Our target was interleukin-1 from the squirrel family, Sciuridae: MCSLPMAKYYIIKDADQKALYTRDGQLLVGDPDTADCSAEKICVLPNRDLDRAKVPILLGLQGGSRCLACVQTEEGPSLQLEDVNIEDLYKGGERATRFTFFQSSLGSAFRLEAAACPGWFLCGPEEPQQPVRLAKESEPSARTEFYFEQSR

The starting binder was this nanobody, numbered sequentially along its chain: EVQLVESGGGVVQPGRSLRLSCAASGFFIFFQIMHWVRQAPGKGLEWIGNILNDESTNYNPSLKSLVTISRDDSTNTLYLQMNSLRAEDTAIYYCARSNGLYDPLDYWGKGTLVTVSS

Predicted structure:
Amino acid sequence: MCSLPMAKYYIIKDADQKALYTRDGQLLVGDPDTADCSAEKICVLPNRDLDRAKVPILLGLQGGSRCLACVQTEEGPSLQLEDVNIEDLYKGGERATRFTFFQSSLGSAFRLEAAACPGWFLCGPEEPQQPVRLAKESEPSARTEFYFEQSR
Amino acid sequence: EVQLVESGGGVVQPGRSLRLSCAASGFFIFFQIMHWVRQAPGKGLEWIGNILNDESTNYNPSLKSLVTISRDDSTNTLYLQMNSLRAEDTAIYYCARSNGLYDPLDYWGKGTLVTVSS
């Protein structure tokens, strides 16, 4: 569990009210009312080294022991889950760009743009059993709108 | 539904201090840039300052020594502390939000009136 007192924990849901959750090392979406889809309490911290005007945040799983990352590959941007302590990203003088998302709002919904891969956004999967992915802003029907709920 | 509700205004004597509150609902202030703006009678809007998601603050230089902006994420409430109040601080005080530093202020409260008089 993240020990920093300023860390905030949220449940993230998509437009269909399916929650992000972790299973077998993958980040998925599912109905939080089922026993198999316990919503992930996502640890959120600001990235203090990037453009603050764009609301840069870090997103941690499993109490902040694994973080969402965008990695540019030969096949394009890829969402990865990396074993890194979110507190080290927050405290360090290291560049945390691949772990950073710019949060923007549209009404009560928000989108998460990967700082390392501009123009690519966190996106719900095409199929319910597939992991959360990245999608270009231009991709038609991409599920890039999400909602925060306060975690207790 | 996004709402901002200011409170804490009223009549106060010069030289005194006052703290205004802005209760937010429909969003979490942690993810937004929050601003205070005021409008004195017969005058235009005057930006007071803001607070970013990492709690860093920026202030109108003419007001910097008189004000402090803070927030409480657990109650989703923005604050404006004002010290050494003067008659010219009489104004309606608004809280507002923006998605980014250079974005427009998209939601505003109704304001709270502060009157500084002896």
């Amino acid at each position: 569990m993240c020990s920093l007192p300023m860390a905030k924990y949220y449940i993230i849901k998509d437009a269909d009210q399916k929650a992000l959750y972790t299973r077998d090392g993958q980040l998925l979406v599912g109905d939080p009312d089922t026993a198999d889809c316990s919503a992930e309490k996502i640890c959120v911290l600001p990235n203090r080294d990037l453009d603050r005007a764009k609301v840069p945040i870090l997103l941690g799983l499993q109490g902040g022991s694994r973080c969402l990352a965008c990695v540019q590959t030969e096949e394009g941007p890829s969402l990865q889950l990396e074993d890194v302590n979110i507190e080290d990203l927050y405290k360090g003088g290291e560049r945390a760009t691949r772990f950073t998302f710019f949060q923007s709002s549209l009404g009560s919904a928000f989108r998460l743009e990967a700082a390392a891969c501009p123009g690519w956004f966190l996106c719900g999967p095409e199929e319910p059993q597939q992991p959360v992915r990245l999608a270009k802003e231009s991709e038609p029907s991409a599920r890039t709108e999400f909602y925060f709920e306060q975690s207790r | 539904e996004v709402q901002l509700v200011e409170s804490g205004g009223g009549v106060v004597q010069p030289g005194r201090s006052l703290r205004l509150s802005c209760a937010a609902s429909g969003f979490f202030i942690f993810f937004q840039i929050m601003h205070w703006v005021r409008q004195a009678p017969g005058k235009g809007l005057e930006w007071i300052g803001n607070i970013l998601n990492d709690e860093s603050t920026n202030y109108n230089p003419s007001l910097k020594s008189l004000v402090t902006i803070s927030r409480d994420d657990s109650t989703n409430t923005l604050y404006l502390q004002m010290n050494s109040l003067r008659a010219e601080d009489t104004a309606i005080y608004y809280c507002a939000r923006s998605n980014g530093l250079y974005d427009p202020l998209d939601y505003w409260g109704k304001g709270t009136l502060v009157t500084v008089s002896s």

Every structure and binding effect I'll describe was computed rather than measured.

The first mutant was L52W, and I'd call it a predicted loser for binding the target. The binder's Leu52, in CDR2, had rested against the target's Arg52. With tryptophan there, the complex could not be modelled reliably. Perhaps the ring was too bulky. The starting design remained the baseline.

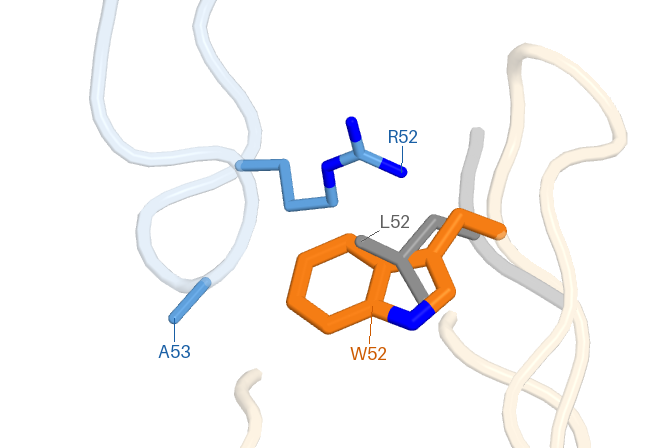
L52W is shown beside target Arg52 and Ala53, with the old side chain gray, the new one orange and the target's residues blue. In every panel, a dashed line is a polar contact in that particular model; some don't hold up in repeat predictions, and the text doesn't count them.

The thing to know about S56M with L101P is that the pair weakened the predicted interaction. Binder Ser56 had only grazed target Arg52, but Leu101, in CDR3, had made a backbone-to-backbone hydrogen bond with target Ala53. Proline lacks an amide hydrogen and restricts the backbone, so it may have disrupted that bond, though no dependable structure emerged to check.

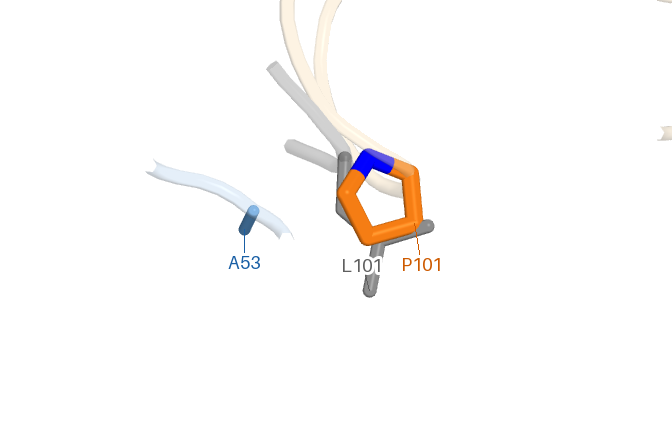
Here is L101P near target Ala53.

Here's what F31G, D54F and N99L did together: they lowered predicted affinity. The binder's Phe31, in CDR1, had lain against target Tyr10, Val44, Gln103 and Phe148. Its Asp54 had formed a salt bridge with target Arg52, and its Asn99 a hydrogen bond to the backbone of target Ser105. The mutant's placement was uncertain, and losing the ring, the charge or the amide could each have hurt.

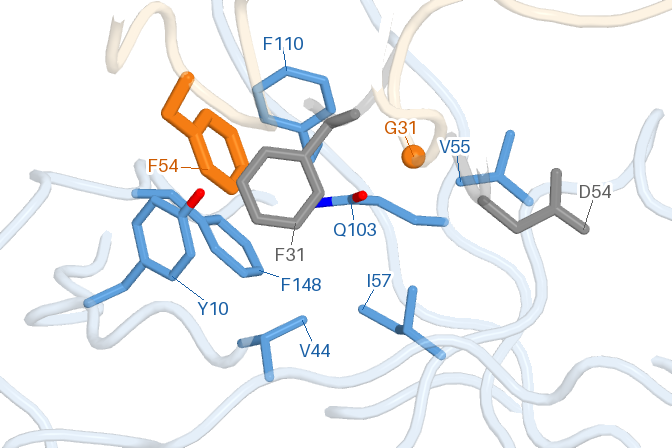
F31G and D54F appear with target Tyr10, Val44, Val55 and Phe148.

With the starting design still the baseline, F30L lowered computed affinity for the target. The binder's Phe30 had touched target Lys8 and Val44. The smaller leucine may have covered that surface less well in this version of CDR1, but its contacts could not be established.

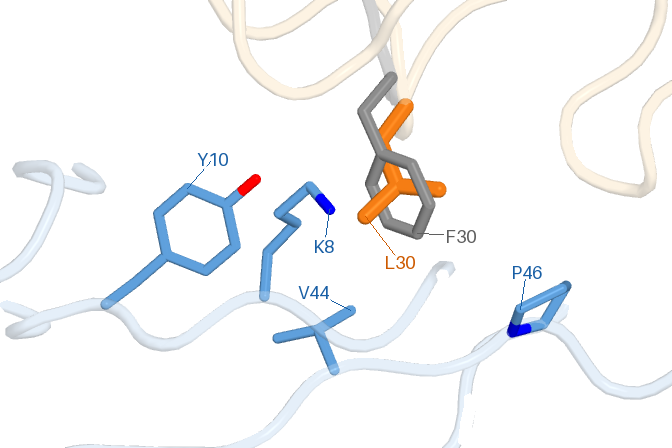
F30L is seen with target Lys8, Tyr10, Val44 and Pro46.

For the mutant combining F28M, I33Y and S56W, binding was expected to deteriorate. The binder's Phe28 had packed against target Tyr10, Phe148, Glu149 and Gln150, while its Ile33 met target Ala53 and its Ser56 brushed target Arg52. Larger rings at 33 and 56 might have crowded that target helix, but without a trustworthy complex I couldn't assign blame.

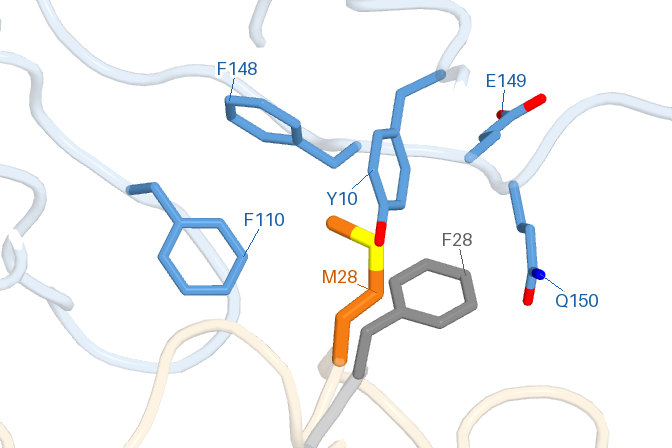
This view shows F28M among target Tyr10, Phe148, Glu149 and Gln150.

My note on F28P, F30L and L52F: together they made the nanobody bind far better in the predictions, and this mutant became the baseline. Binder Pro28 kept target Tyr10 and reached Phe110, giving up Phe148 through Gln150. Binder Leu30 touched target Lys8, and Phe52 stayed against target Arg52. Elsewhere, the binder's Phe27 gained target Phe110, its Val2 met target Gly107, and its Phe31 backbone hydrogen-bonded to target Gln103. The salt bridges from binder Asp54 and Asp73 to target Arg52 and Lys8 were lost.

Proline may have shaped CDR1 to fit the target's aromatic patch, although no mutation could take the credit alone. Notice that F30L had been unfavorable by itself.

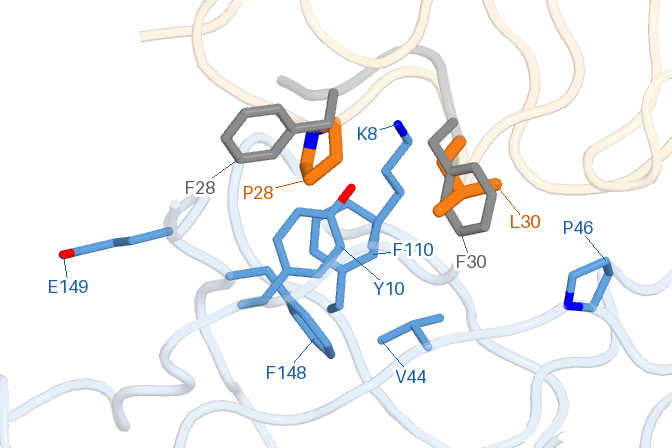
F28P and F30L are drawn with target Lys8, Tyr10, Val44 and Phe110.

I'd call F31L, F52Y and R97N, taken together, a heavy loser for predicted binding. In the baseline, binder Phe31 nestled among target Tyr10, Val44, Ile57, Gln103, Phe110 and Phe148. Binder Phe52 leaned on target Arg52, and Arg97, in CDR3, hydrogen-bonded to the backbone of target Gly107. No reliable arrangement emerged. Reduced packing, an added hydroxyl or asparagine's shorter reach could have contributed.

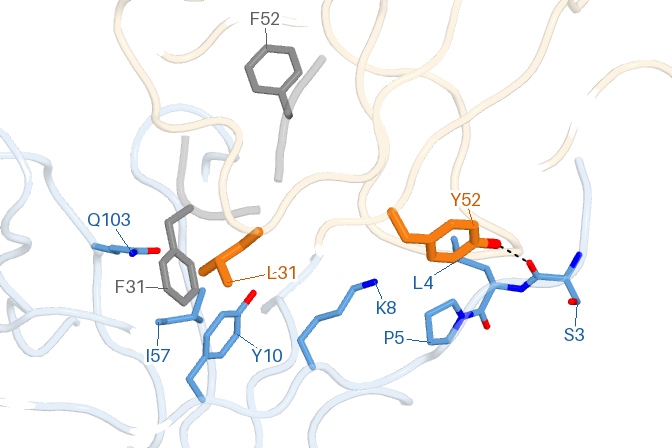
F31L and F52Y appear with target residues including Lys8, Tyr10, Ile57 and Gln103.

The thing to know about N53I is that it left the modelled interaction about as strong as before. Binder Asn53 had touched target Val55 and hydrogen-bonded to the backbone of Pro56. Isoleucine traded that bond for contact with target Pro46, while the binder's Ile33 and Asn99 lost packing against target Val55 and Ser105, respectively. The changes apparently cancelled, and Asn53 stayed.

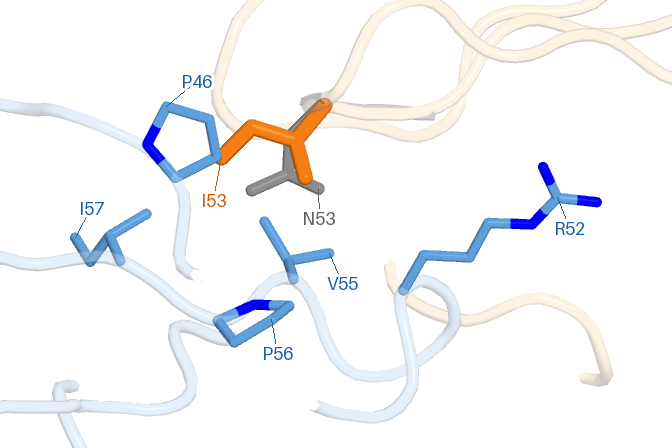
Here is N53I beside target Pro46, Val55 and Pro56.

Here's what F31W, N53L and S56D did to this binder: they sharply lowered predicted affinity, leaving no credible complex. Tryptophan may have overfilled the hydrophobic site occupied by binder Phe31. Leucine could not reproduce Asn53's side-chain hydrogen bond to target Pro56, and aspartate replaced a serine that by now hydrogen-bonded to target Arg52. I couldn't separate those effects.

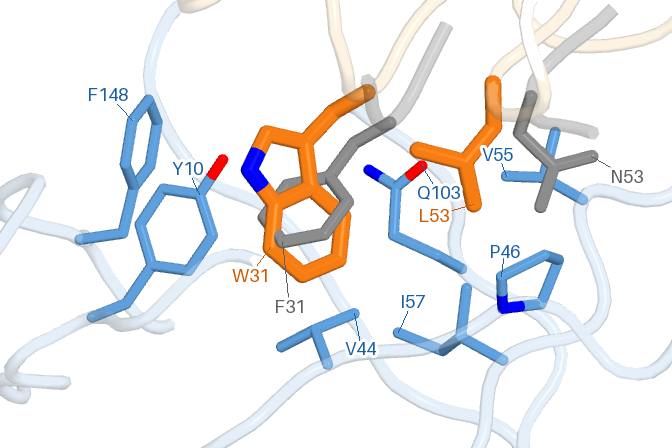
F31W and N53L are shown with target Tyr10, Val44, Pro46, Val55 and Phe148.

Against that same baseline, N58D raised predicted affinity, and it was carried forward. The binder's Asn58, in CDR2, had hydrogen-bonded to target Arg52, and aspartate turned that contact into a salt bridge. This was a clean comparison, because the side chain kept nearly the same shape. The likely benefit was a negative charge placed where it already reached a positive partner.

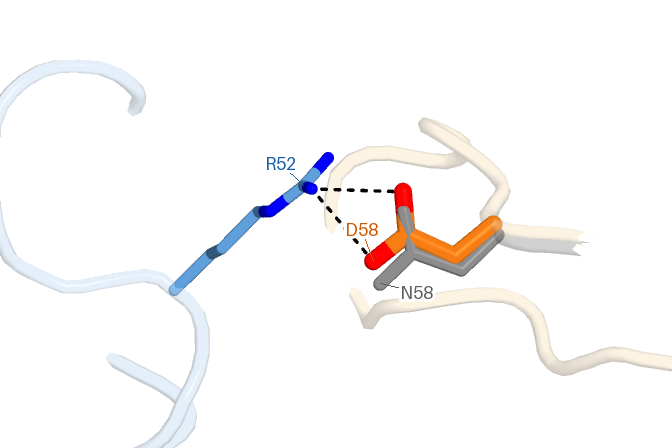
N58D is pictured with target Arg52.

For the G26N and D54W mutant, binding was predicted to deteriorate badly. The backbone of binder Gly26 had hydrogen-bonded to target Ser108, which asparagine hardly reached. Binder Asp54 had touched target Pro46, whereas tryptophan spread across Met6, Val44, Leu45, Pro46 and Ile57 and hydrogen-bonded to the Met6 backbone.

That sounds attractive, but CDR1 lost contacts: Leu30 with target Val44, Ile33 with target Val55, and the Phe31 backbone bond to target Gln103. My inference is that the added packing could not make up for a poorly seated CDR1.

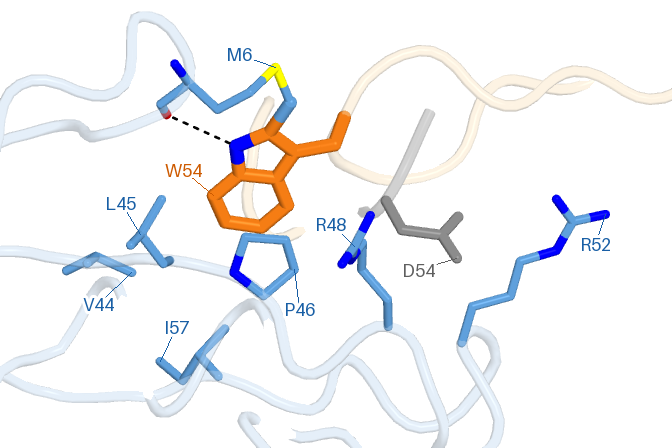
D54W is displayed with target Met6, Val44, Leu45, Pro46 and Ile57.

My note on L30F with I33Y: they made the nanobody bind far worse in the predictions. Binder Leu30 had contacted target Lys8 and Val44, and binder Ile33 had fitted against target Ala53 and Val55. The new contacts were unresolved. Tyrosine at 33 had now appeared in two losing combinations, which suggested limited room there without proving it.

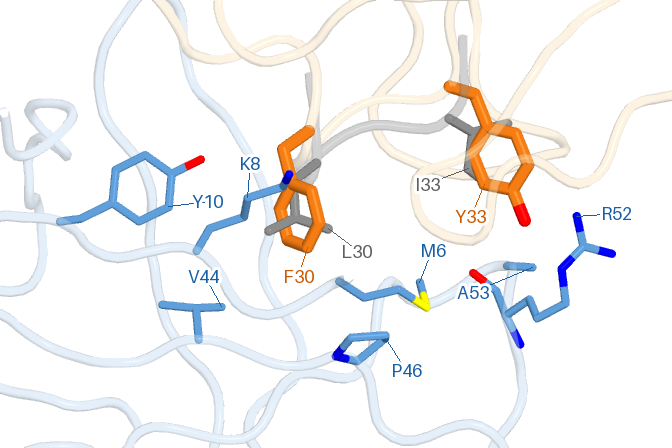
L30F and I33Y appear alongside target Lys8, Val44, Arg52 and Ala53.

I'd call L30F with Q32L a predicted winner for binding, and it became the baseline. Where binder Leu30 had touched target Lys8 and Val44, phenylalanine covered Val44, Leu45, Pro46 and Ile57. Binder Gln32 had hydrogen-bonded to target Ser105, and leucine instead packed against target Phe110. The binder's Phe52 also gained target Ala53, while its Asn99 lost a hydrogen bond to target Ser105.

Better hydrophobic coverage plausibly outweighed the lost polar contacts. Since the previous mutant shared L30F, the difference between the two lay at positions 32 and 33.

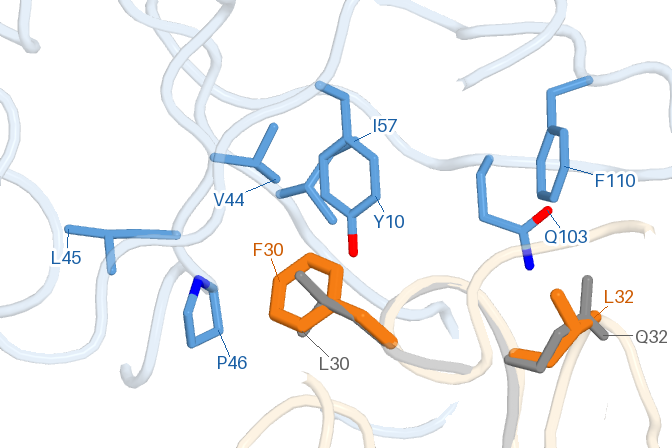
L30F and Q32L are seen with target Val44, Leu45, Pro46, Ile57 and Phe110.

The thing to know about F30Y with F31E is that they greatly weakened the computed interaction. Both binder phenylalanines had occupied largely nonpolar surface around target Val44 and Ile57. Burying a hydroxyl and especially a charge there would probably be costly, though this mutant could not be positioned with confidence.

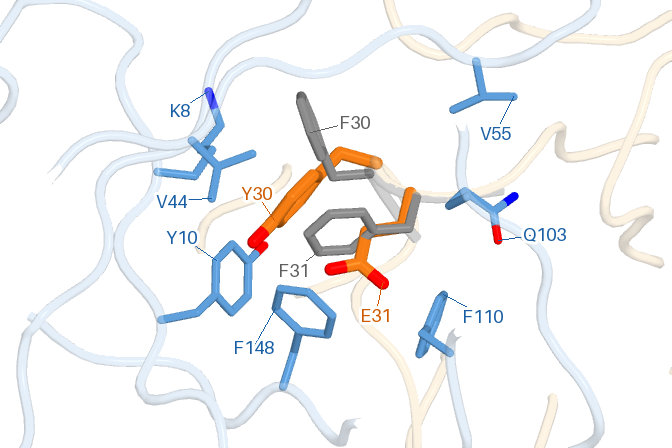
F30Y and F31E, laid onto the earlier design's pose, are shown with target Tyr10, Val44, Phe110 and Phe148.

Here's what F31L, F52L and N53Q did: they kept predicted affinity roughly unchanged, so the baseline stood. Binder Leu31 retained target Ile57, Phe110 and Phe148 and its backbone bond to Gln103. It let go of target Val44 and Tyr10, and binder Phe30 picked up Tyr10 while leaving Leu45, Pro46 and Ile57. Binder Leu52 still touched target Arg52, binder Gln53 exchanged the bond to target Pro56 for packing against Pro46, and binder Asp54 regained its salt bridge with Arg52. So leucine at 31 was tolerable in this setting, perhaps because its neighbors compensated.

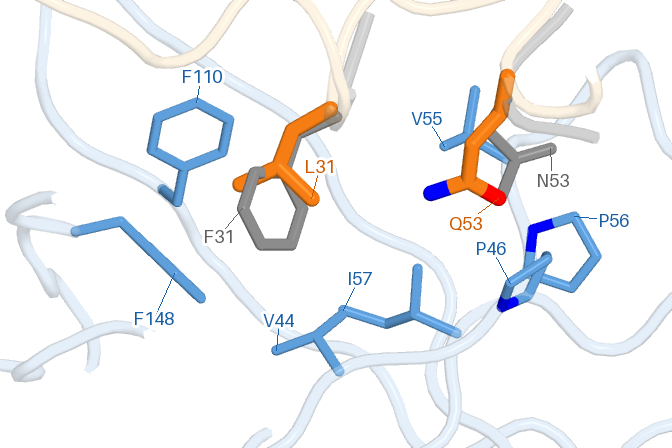
F31L and N53Q are drawn with target Pro46, Val55, Ile57, Phe110 and Phe148.

The best design overall carried F28P, Q32L, L52F and N58D, with Phe30 restored, and was predicted to bind far better than the start, through a confidently modelled interface. Its sequence was: EVQLVESGGGVVQPGRSLRLSCAASGFPIFFLIMHWVRQAPGKGLEWIGNIFNDESTDYNPSLKSLVTISRDDSTNTLYLQMNSLRAEDTAIYYCARSNGLYDPLDYWGKGTLVTVSS

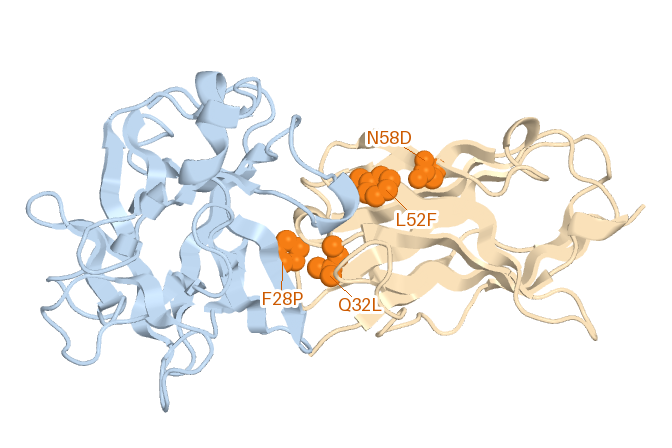
The whole final complex has the target in pale blue, the binder in pale orange and the side chains that differ from the start as orange spheres.

So what did this target want? The predictions favored a hydrophobic CDR1: Phe27, Pro28 and Leu32 against target Phe110, Phe30 over target Val44 through Pro46, and Phe31 among target Tyr10, Ile57 and Phe148. Around target Arg52, they favored a CDR2 offering phenylalanine or possibly leucine at 52, a hydrogen-bonding serine at 56 and a negative charge at 58. In CDR3, the favored design kept polar Arg97 and Asn99 bonding to the target's Gln103 to Gly107 stretch, and Leu101 paired with the backbone of target Ala53.

The predictions argued against tryptophan at binder position 52. More tentatively, because these came in combinations, they disfavored glycine, glutamate or tryptophan at 31, tyrosine at 30 or 33, aromatic rings at 54 and proline at 101. Above all, they favored adding packing and complementary charge only where CDR1 could stay seated on the target's hydrophobic surface.